Student: The target is large ribosomal subunit protein bL21 from Chlorobiales: MQALIEISDKQYLVKKGDTLFVPRQQTAIGDTMEISSMATIDGANTVLNPAVSVKAKVLGHVKDDKVVVFKKKRRKRYQSRNGHRQQMTQIEVVSL

The starting minibinder is: DELEEQIRVLRDLIRLARRSSLSEREKRRYIRVIRRRIRRLRRALRFGSRRERRRLARRNFFILILYPVMKGYPELMIQVFVGLMEQ

Backbone model:
């Protein structure tokens, strides 16, 4: 059984035990988030807007580098890595 | 690219609706909703700003997520996709 959830305007298809990275959440490490399910996917038993909430435990908060700048070939100039870091939260789906 | 793939899946959904066991009234309703969404995506692809295209791609990303897992249940998939589009 999987659930379609939305976190910070991004959708994810998750099942119990999944870990994933989502945009930074305010929930503290070790605490649980309750997330409304948009749909529960279970073959023929698929249901829109179920009453069941997804619970996810926050595992950590990290920054992720988004951009790798590499050298310009025409002038053999080198640029150091110039990433714009996005803050992310790692969660684990504990129940559906 | 992503909008193009969303449009391709929605066109397939129309073909599936036409071949389905749904009533003719249901087919007309669902196909109308799906065509409206295709027109919106095409308009954004052709004339939309970068920001507008990104917003629509995010809003409709569920199409790419759910299509591979729901292909075995075409009538249910049509109902779910239309329901999510109308929210």
């Amino acid at each position: 059984m999987q659930a379609l959830i939305e976190i910070s305007d991004k959708q994810y298809l998750v099942k119990k035990g999944d870990t994933l990275f989502v945009p930074r959440q305010q929930t503290a490490i070790g605490d649980t988030m309750e997330i409304s399910s948009m749909a529960t996917i279970d073959g023929a038993n698929t249901v829109l807007n179920p009453a069941v909430s997804v619970k996810a435990k926050v595992l950590g908060h990290v920054k992720d580098d988004k951009v790798v700048v590499f050298k310009k070939k025409r002038r053999k100039r080198y640029q150091s890595r110039n990433g714009h870091r996005q803050q992310m939260t790692q969660i684990e789906v504990v129940s559906l | 690219d992503e909008l193009e793939e969303q449009i391709r899946v929605l066109r397939d959904l129309i073909r599936l609706a036409r071949r389905s066991s749904l009533s003719e009234r249901e087919k007309r309703r669902y196909i109308r909703v799906i065509r409206r969404r295709i027109r919106r995506l095409r308009r954004a692809l052709r004339f939309g700003s970068r920001r507008e295209r990104r917003r629509l791609a995010r809003r409709n990303f569920f199409i790419l997520i759910l299509y591979p897992v729901m292909k075995g249940y075409p009538e249910l998939m049509i109902q779910v996709f239309v329901g999510l589009m109308e929210q």

Tutor: All structures and binding changes here are computed predictions, not laboratory measurements.

Student: The binder's L66 and M70, in helix 3, rest on target I41 and T46 respectively, and its loop residue Q87 hydrogen-bonds to target N49. Does L66F with M70S and Q87Y improve, impair or maintain binding?

Tutor: It likely impairs it greatly, and no reliable binding pose emerges. Crowding, lost packing or a lost hydrogen bond could each contribute.

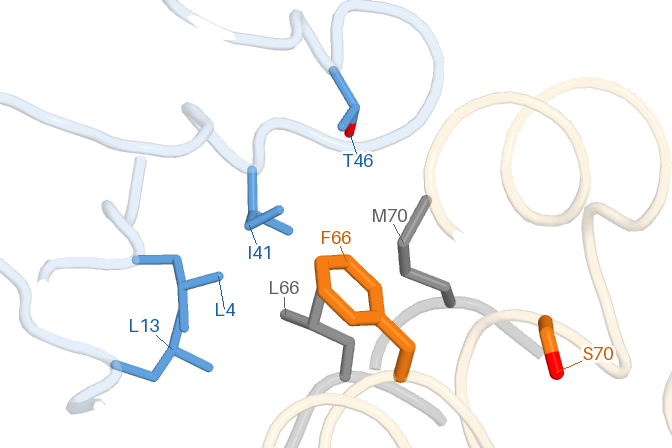
L66F and M70S are overlaid on the earlier pose, with old side chains gray, new ones orange, and target L4, L13, I41 and T46 blue. Here and below, any dashes link polar atoms that lie close in one sampled model; the text follows the consensus of the predictions, so the two can differ.

Student: Loop residue Y73 lies against target G43 and A44, while V80 in helix 4 grazes target T46 and L48. What would you expect from Y73N with V80E?

Tutor: Probably much weaker binding, with no dependable pose. Removing the ring or putting a charge beside the target's nonpolar L48 could be responsible.

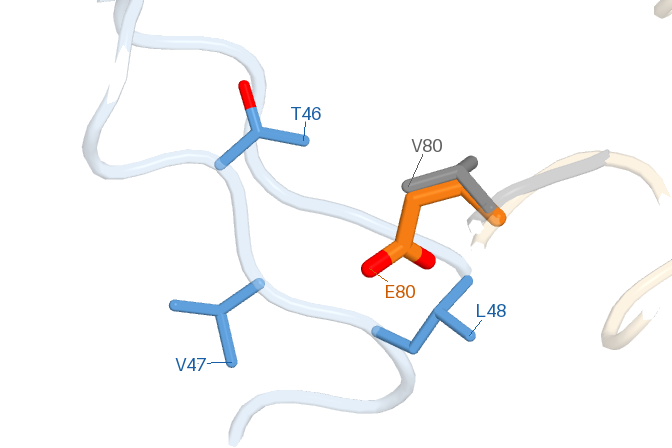
V80E is overlaid on the earlier pose near target T46, V47 and L48.

Student: F61 in helix 3 only brushes target Q11. True or false: F61R costs some binding.

Tutor: True, binding is predicted to fall, and the binder's placement becomes uncertain. So faint a contact does not explain the loss.

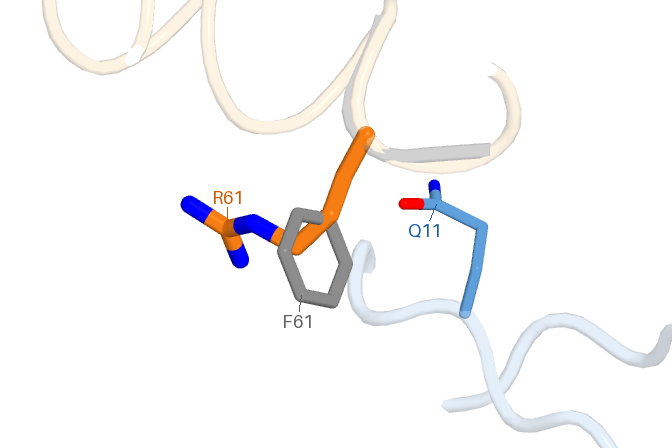
F61R is shown beside target Q11.

Student: R59 in helix 3 skims target Q11, and G83 in helix 4 skims target L48. What happens with R59H and G83S?

Tutor: Binding probably deteriorates sharply, leaving no credible pose. These marginal contacts do not reveal which substitution matters.

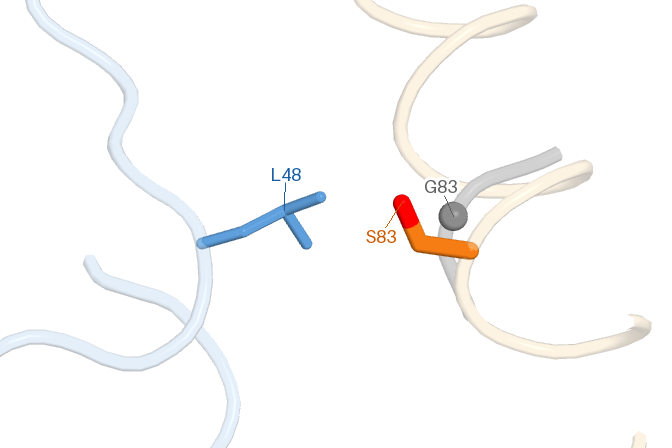
G83S is overlaid on the earlier pose beside target L48.

Student: I65 in helix 3 sits against target L4, Q11 and L13. Does I65L favour binding or disfavour it?

Tutor: The prediction strongly favours it, and this mutant becomes the running best. L65 meets target strand residues Q11, Y12 and L13. Binder F62, L66 and M70 gain packing against target L4, L13 and I41 respectively, although R58 loses its backbone hydrogen bond to target Q11. Leucine branches farther from the backbone, which may let the helix settle better.

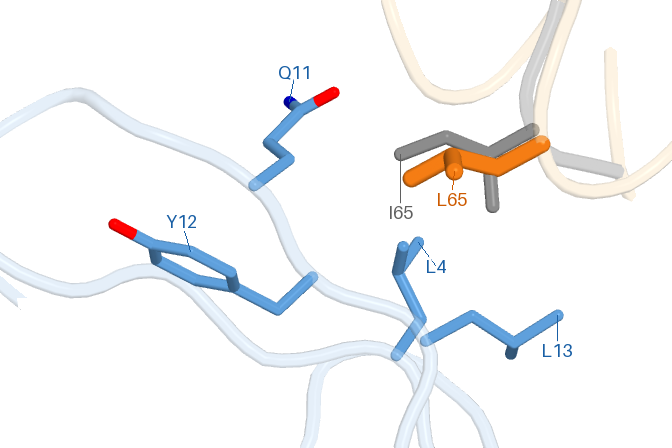
I65L is shown with target L4, Q11, Y12 and L13.

Student: With L65 now against target Q11, Y12 and L13, estimate the effect of L65F.

Tutor: It likely impairs binding severely. No trustworthy pose remains, suggesting that the ring is too bulky here.

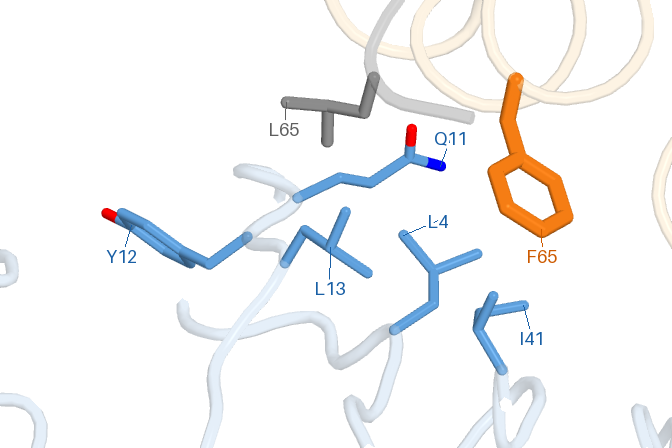
L65F is overlaid on the earlier pose near target Q11, Y12 and L13.

Student: R59 now makes a backbone hydrogen bond to target Q11, L66 touches target L13 and I41, and L84 in helix 4 touches target L4, M38 and L48. What should R59A, L66K and L84Y do to binding?

Tutor: Probably weaken it greatly, with no clear docking. Lysine brings charge to a nonpolar patch and tyrosine adds bulk, but their effects cannot be separated.

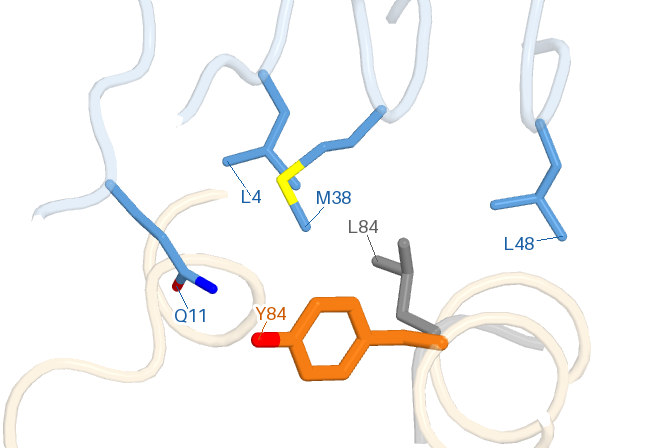
L84Y is overlaid on the earlier pose near target L4, M38 and L48.

Student: F62 presses on target L4 and Q11, with a backbone hydrogen bond to the latter, and L84 covers target L4, M38 and L48. True or false: F62H with L84V costs binding.

Tutor: True, a large loss is predicted, and the pose is unresolved. A more polar ring and a shorter side chain may both reduce hydrophobic cover around target L4.

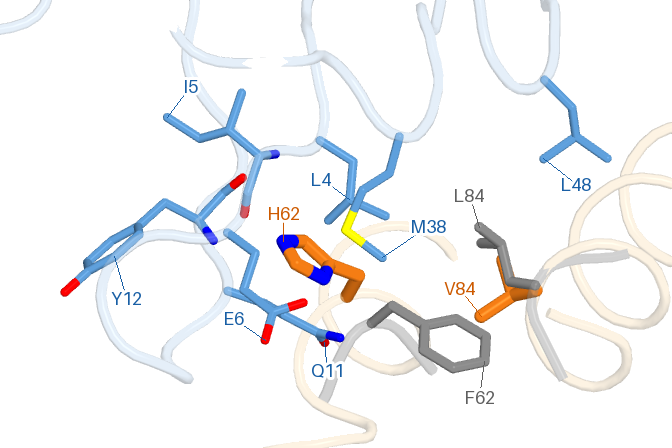
F62H and L84V are overlaid on the earlier pose near target L4, Q11, M38 and L48.

Student: L66 contacts target L13 and I41, while Q79 in helix 4 hardly reaches target L48. What happens with L66R and Q79R?

Tutor: Binding probably deteriorates greatly, without a reliable pose. As in the lysine mutant, charge at position 66 is a plausible cause, though neither mutant isolates it.

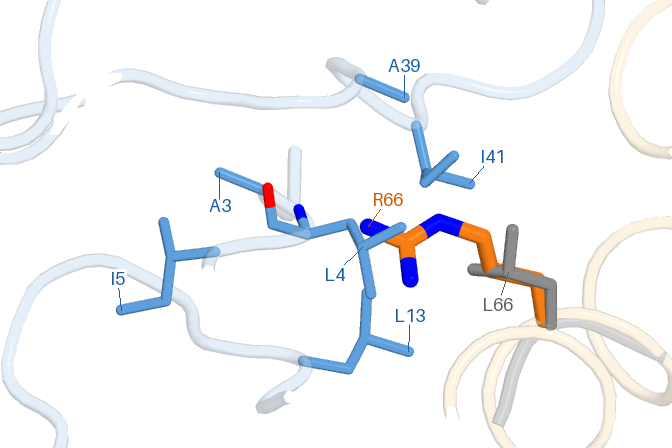
L66R is overlaid on the earlier pose near target L4, L13 and I41.

Student: In helix 3, R58 sits near the similarly charged target K10, N60 grazes target Q11, and L65 lies along target Q11, Y12 and L13. Do R58N, N60Q and L65Y together favour binding?

Tutor: They are predicted to disfavour it heavily, and the placement is uncertain. Given L65F, another oversized ring at position 65 is the natural suspect.

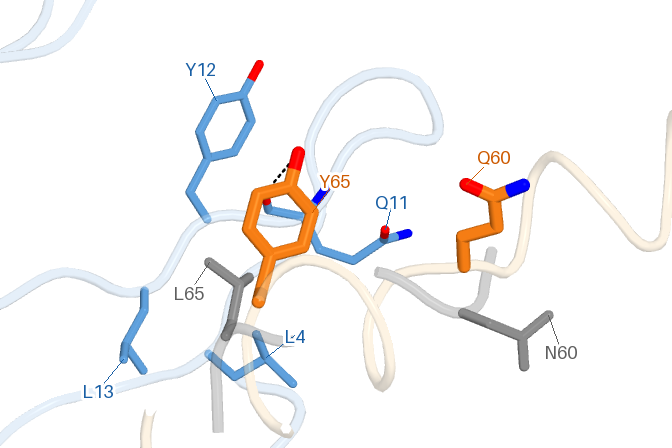
L65Y and N60Q are shown with target L4, Q11, Y12 and L13.

Student: R58 still neighbours target K10, and V80 rests on target L48. Estimate whether R58Y with V80I improves, impairs or maintains binding.

Tutor: It likely improves it, and both substitutions join I65L in the running best. Y58 packs against target K10, and I80 spans target T46, V47 and L48. Relief of charge repulsion and broader packing may both help.

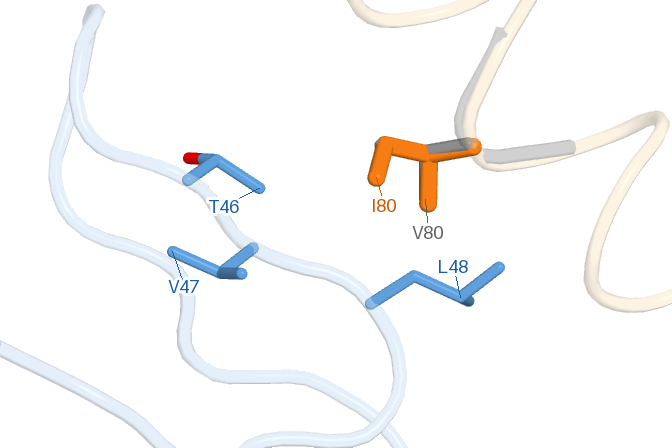
V80I is shown with target T46, V47 and L48.

Student: V69 in helix 3 lightly touches target Q2, L13 and I41, and Y73 covers target G43 and A44. What would you expect from V69Q with Y73L?

Tutor: Probably weaker binding. Both new residues keep the same partners, so the contacts offer little explanation, though leucine may cover that target loop less well than a flat ring.

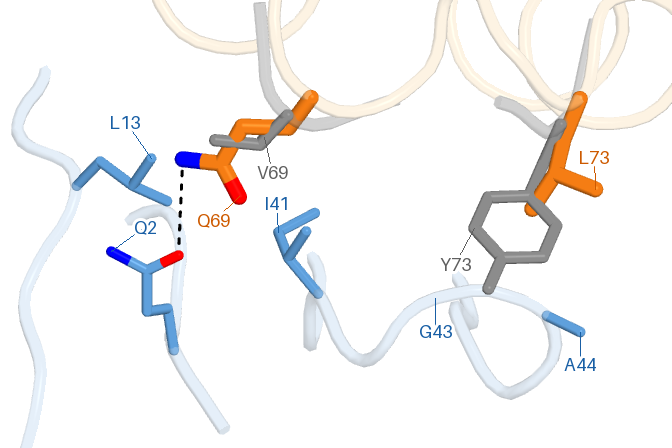
V69Q and Y73L are shown with target Q2, L13, I41, G43 and A44.

Student: I80 contacts target T46, V47 and L48. True or false: I80L costs binding.

Tutor: False, predicted binding is about the same, and the running best stands. L80 loses target V47 but keeps T46 and L48, which apparently suffices.

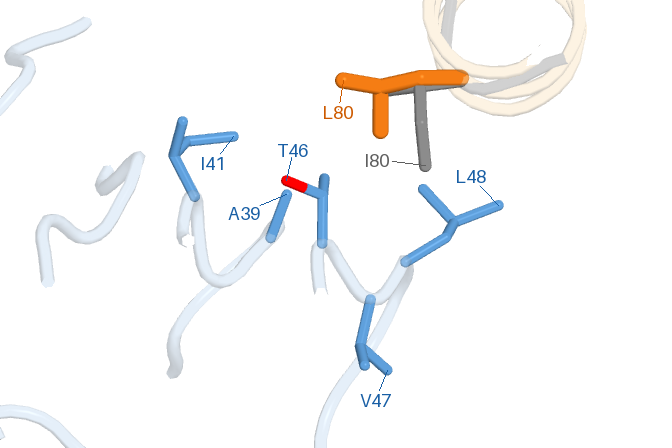
I80L is shown with target A39, I41, T46, V47 and L48.

Student: F62 lies on target L4 and Q11 and makes its backbone hydrogen bond there. What happens with F62M?

Tutor: Binding probably deteriorates steeply, with no convincing pose. Methionine is also nonpolar, so the ring's shape and rigidity seem to matter.

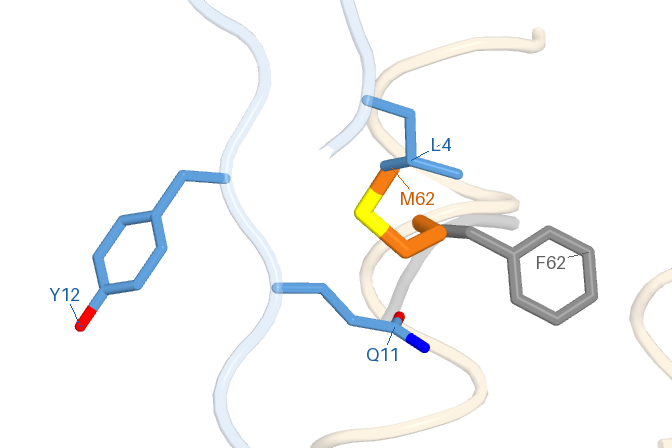
F62M is overlaid on the earlier pose near target L4, Q11 and Y12.

Student: L76 in helix 4 touches target A44 and T46. Does L76Q favour binding or disfavour it?

Tutor: Neither, the prediction suggests, so the running best is unchanged. Q76 keeps only target A44, while binder V69 gains packing against target L13. This position may be exposed enough to accept a polar group.

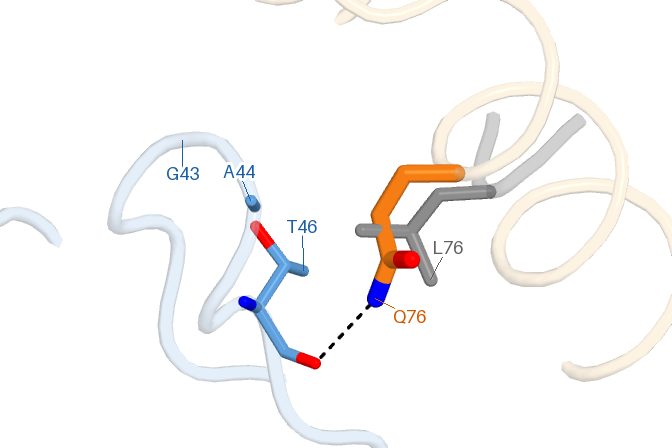
L76Q is shown with target G43, A44 and T46.

Student: L66 nestles against target L13 and I41. Estimate the effect of L66I.

Tutor: It likely impairs binding greatly, and no dependable pose is found. Size and hydrophobicity hardly change, so branching next to the backbone probably fits poorly.

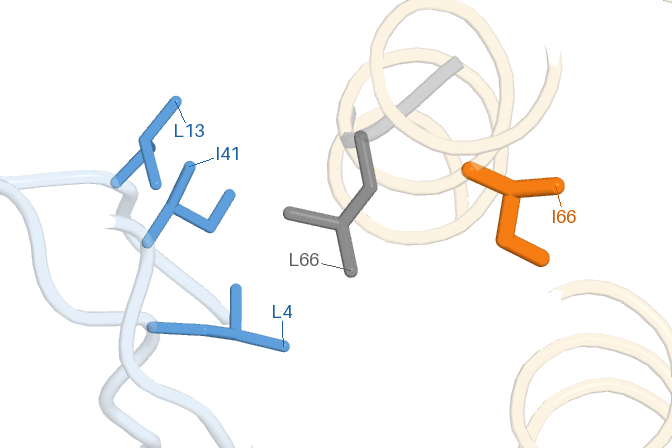
L66I is shown with target L4, L13 and I41.

Student: Y73 rests on target G43 and A44. What should Y73I do to binding, if anything?

Tutor: Probably weaken it greatly, leaving the pose uncertain. These small target residues leave backbone accessible, which a flat ring may cover better than isoleucine or leucine.

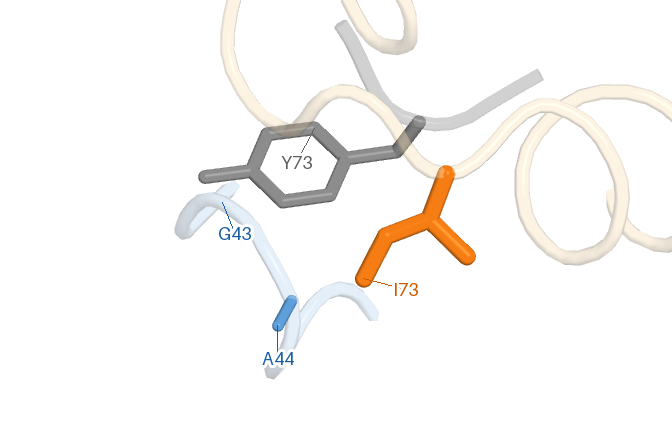
Y73I is overlaid on the earlier pose near target G43 and A44.

Student: In helix 4, L76 touches target A44 and T46, I80 touches target T46, V47 and L48, and F81 has no consistent target partner. True or false: L76Q with I80L and F81M costs binding.

Tutor: False, it gains predicted binding and becomes the running best. Q76 keeps target A44, L80 reaches target A39, I41, T46 and L48, and M81 still lacks a lasting contact. Binder V69 gains target L13, while M70 loses target T46. L76Q and I80L are each neutral alone, so F81M or the combination may adjust how the helix sits.

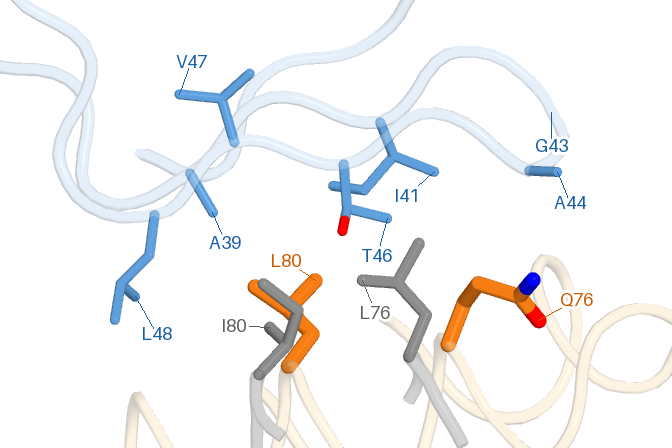
I80L and L76Q are shown with target A39, I41, A44, T46 and L48.

Student: G83 just brushes target L48. What happens with G83Q?

Tutor: Binding probably deteriorates. Q83 packs against target L48, but binder L80 loses that partner, L84 loses target M38, and F61 loses a backbone hydrogen bond to target Q11. The added side chain seems to displace more useful contacts.

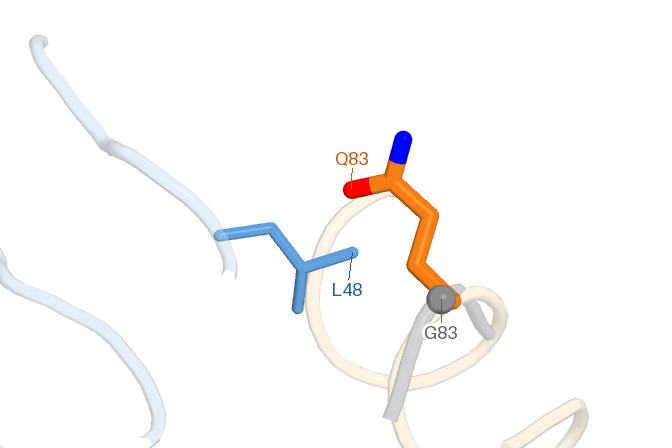
G83Q is shown beside target L48.

Student: Which design comes out best overall?

Tutor: The mutant with R58Y, I65L, L76Q, V80L and F81M, which has a confidently modelled interface and is predicted to bind far better than the start: DELEEQIRVLRDLIRLARRSSLSEREKRRYIRVIRRRIRRLRRALRFGSRRERRRLAYRNFFILLLYPVMKGYPEQMIQLMVGLMEQ

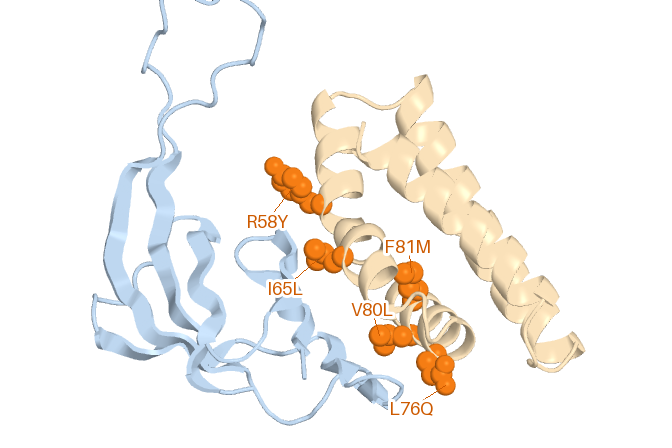
The final complex shows the target in pale blue, the binder in pale orange, and side chains that differ from the start as orange spheres.

Student: What does this target want from a binder?

Tutor: The predictions favour closely fitted nonpolar side chains against its strands. On helix 3, that means phenylalanine at 62 over target L4 and Q11, leucine at 65 along target Q11 to L13, and leucine at 66 against target L13 and I41. Backbone hydrogen bonds link binder 59, 61 and 62 to target Q11. Tyrosine at 73 suits the target's G43 and A44 loop, while leucines at 80 and 84 share target L48. Position 76 tolerates glutamine, and tyrosine at 58 may suit target K10 better than arginine does.

They disfavour rings at 65, isoleucine at 65, 66 or 73, methionine at 62, arginine at 61, glutamine at 83 and probably charge at 66. At the central positions, shape appears to matter as much as hydrophobicity.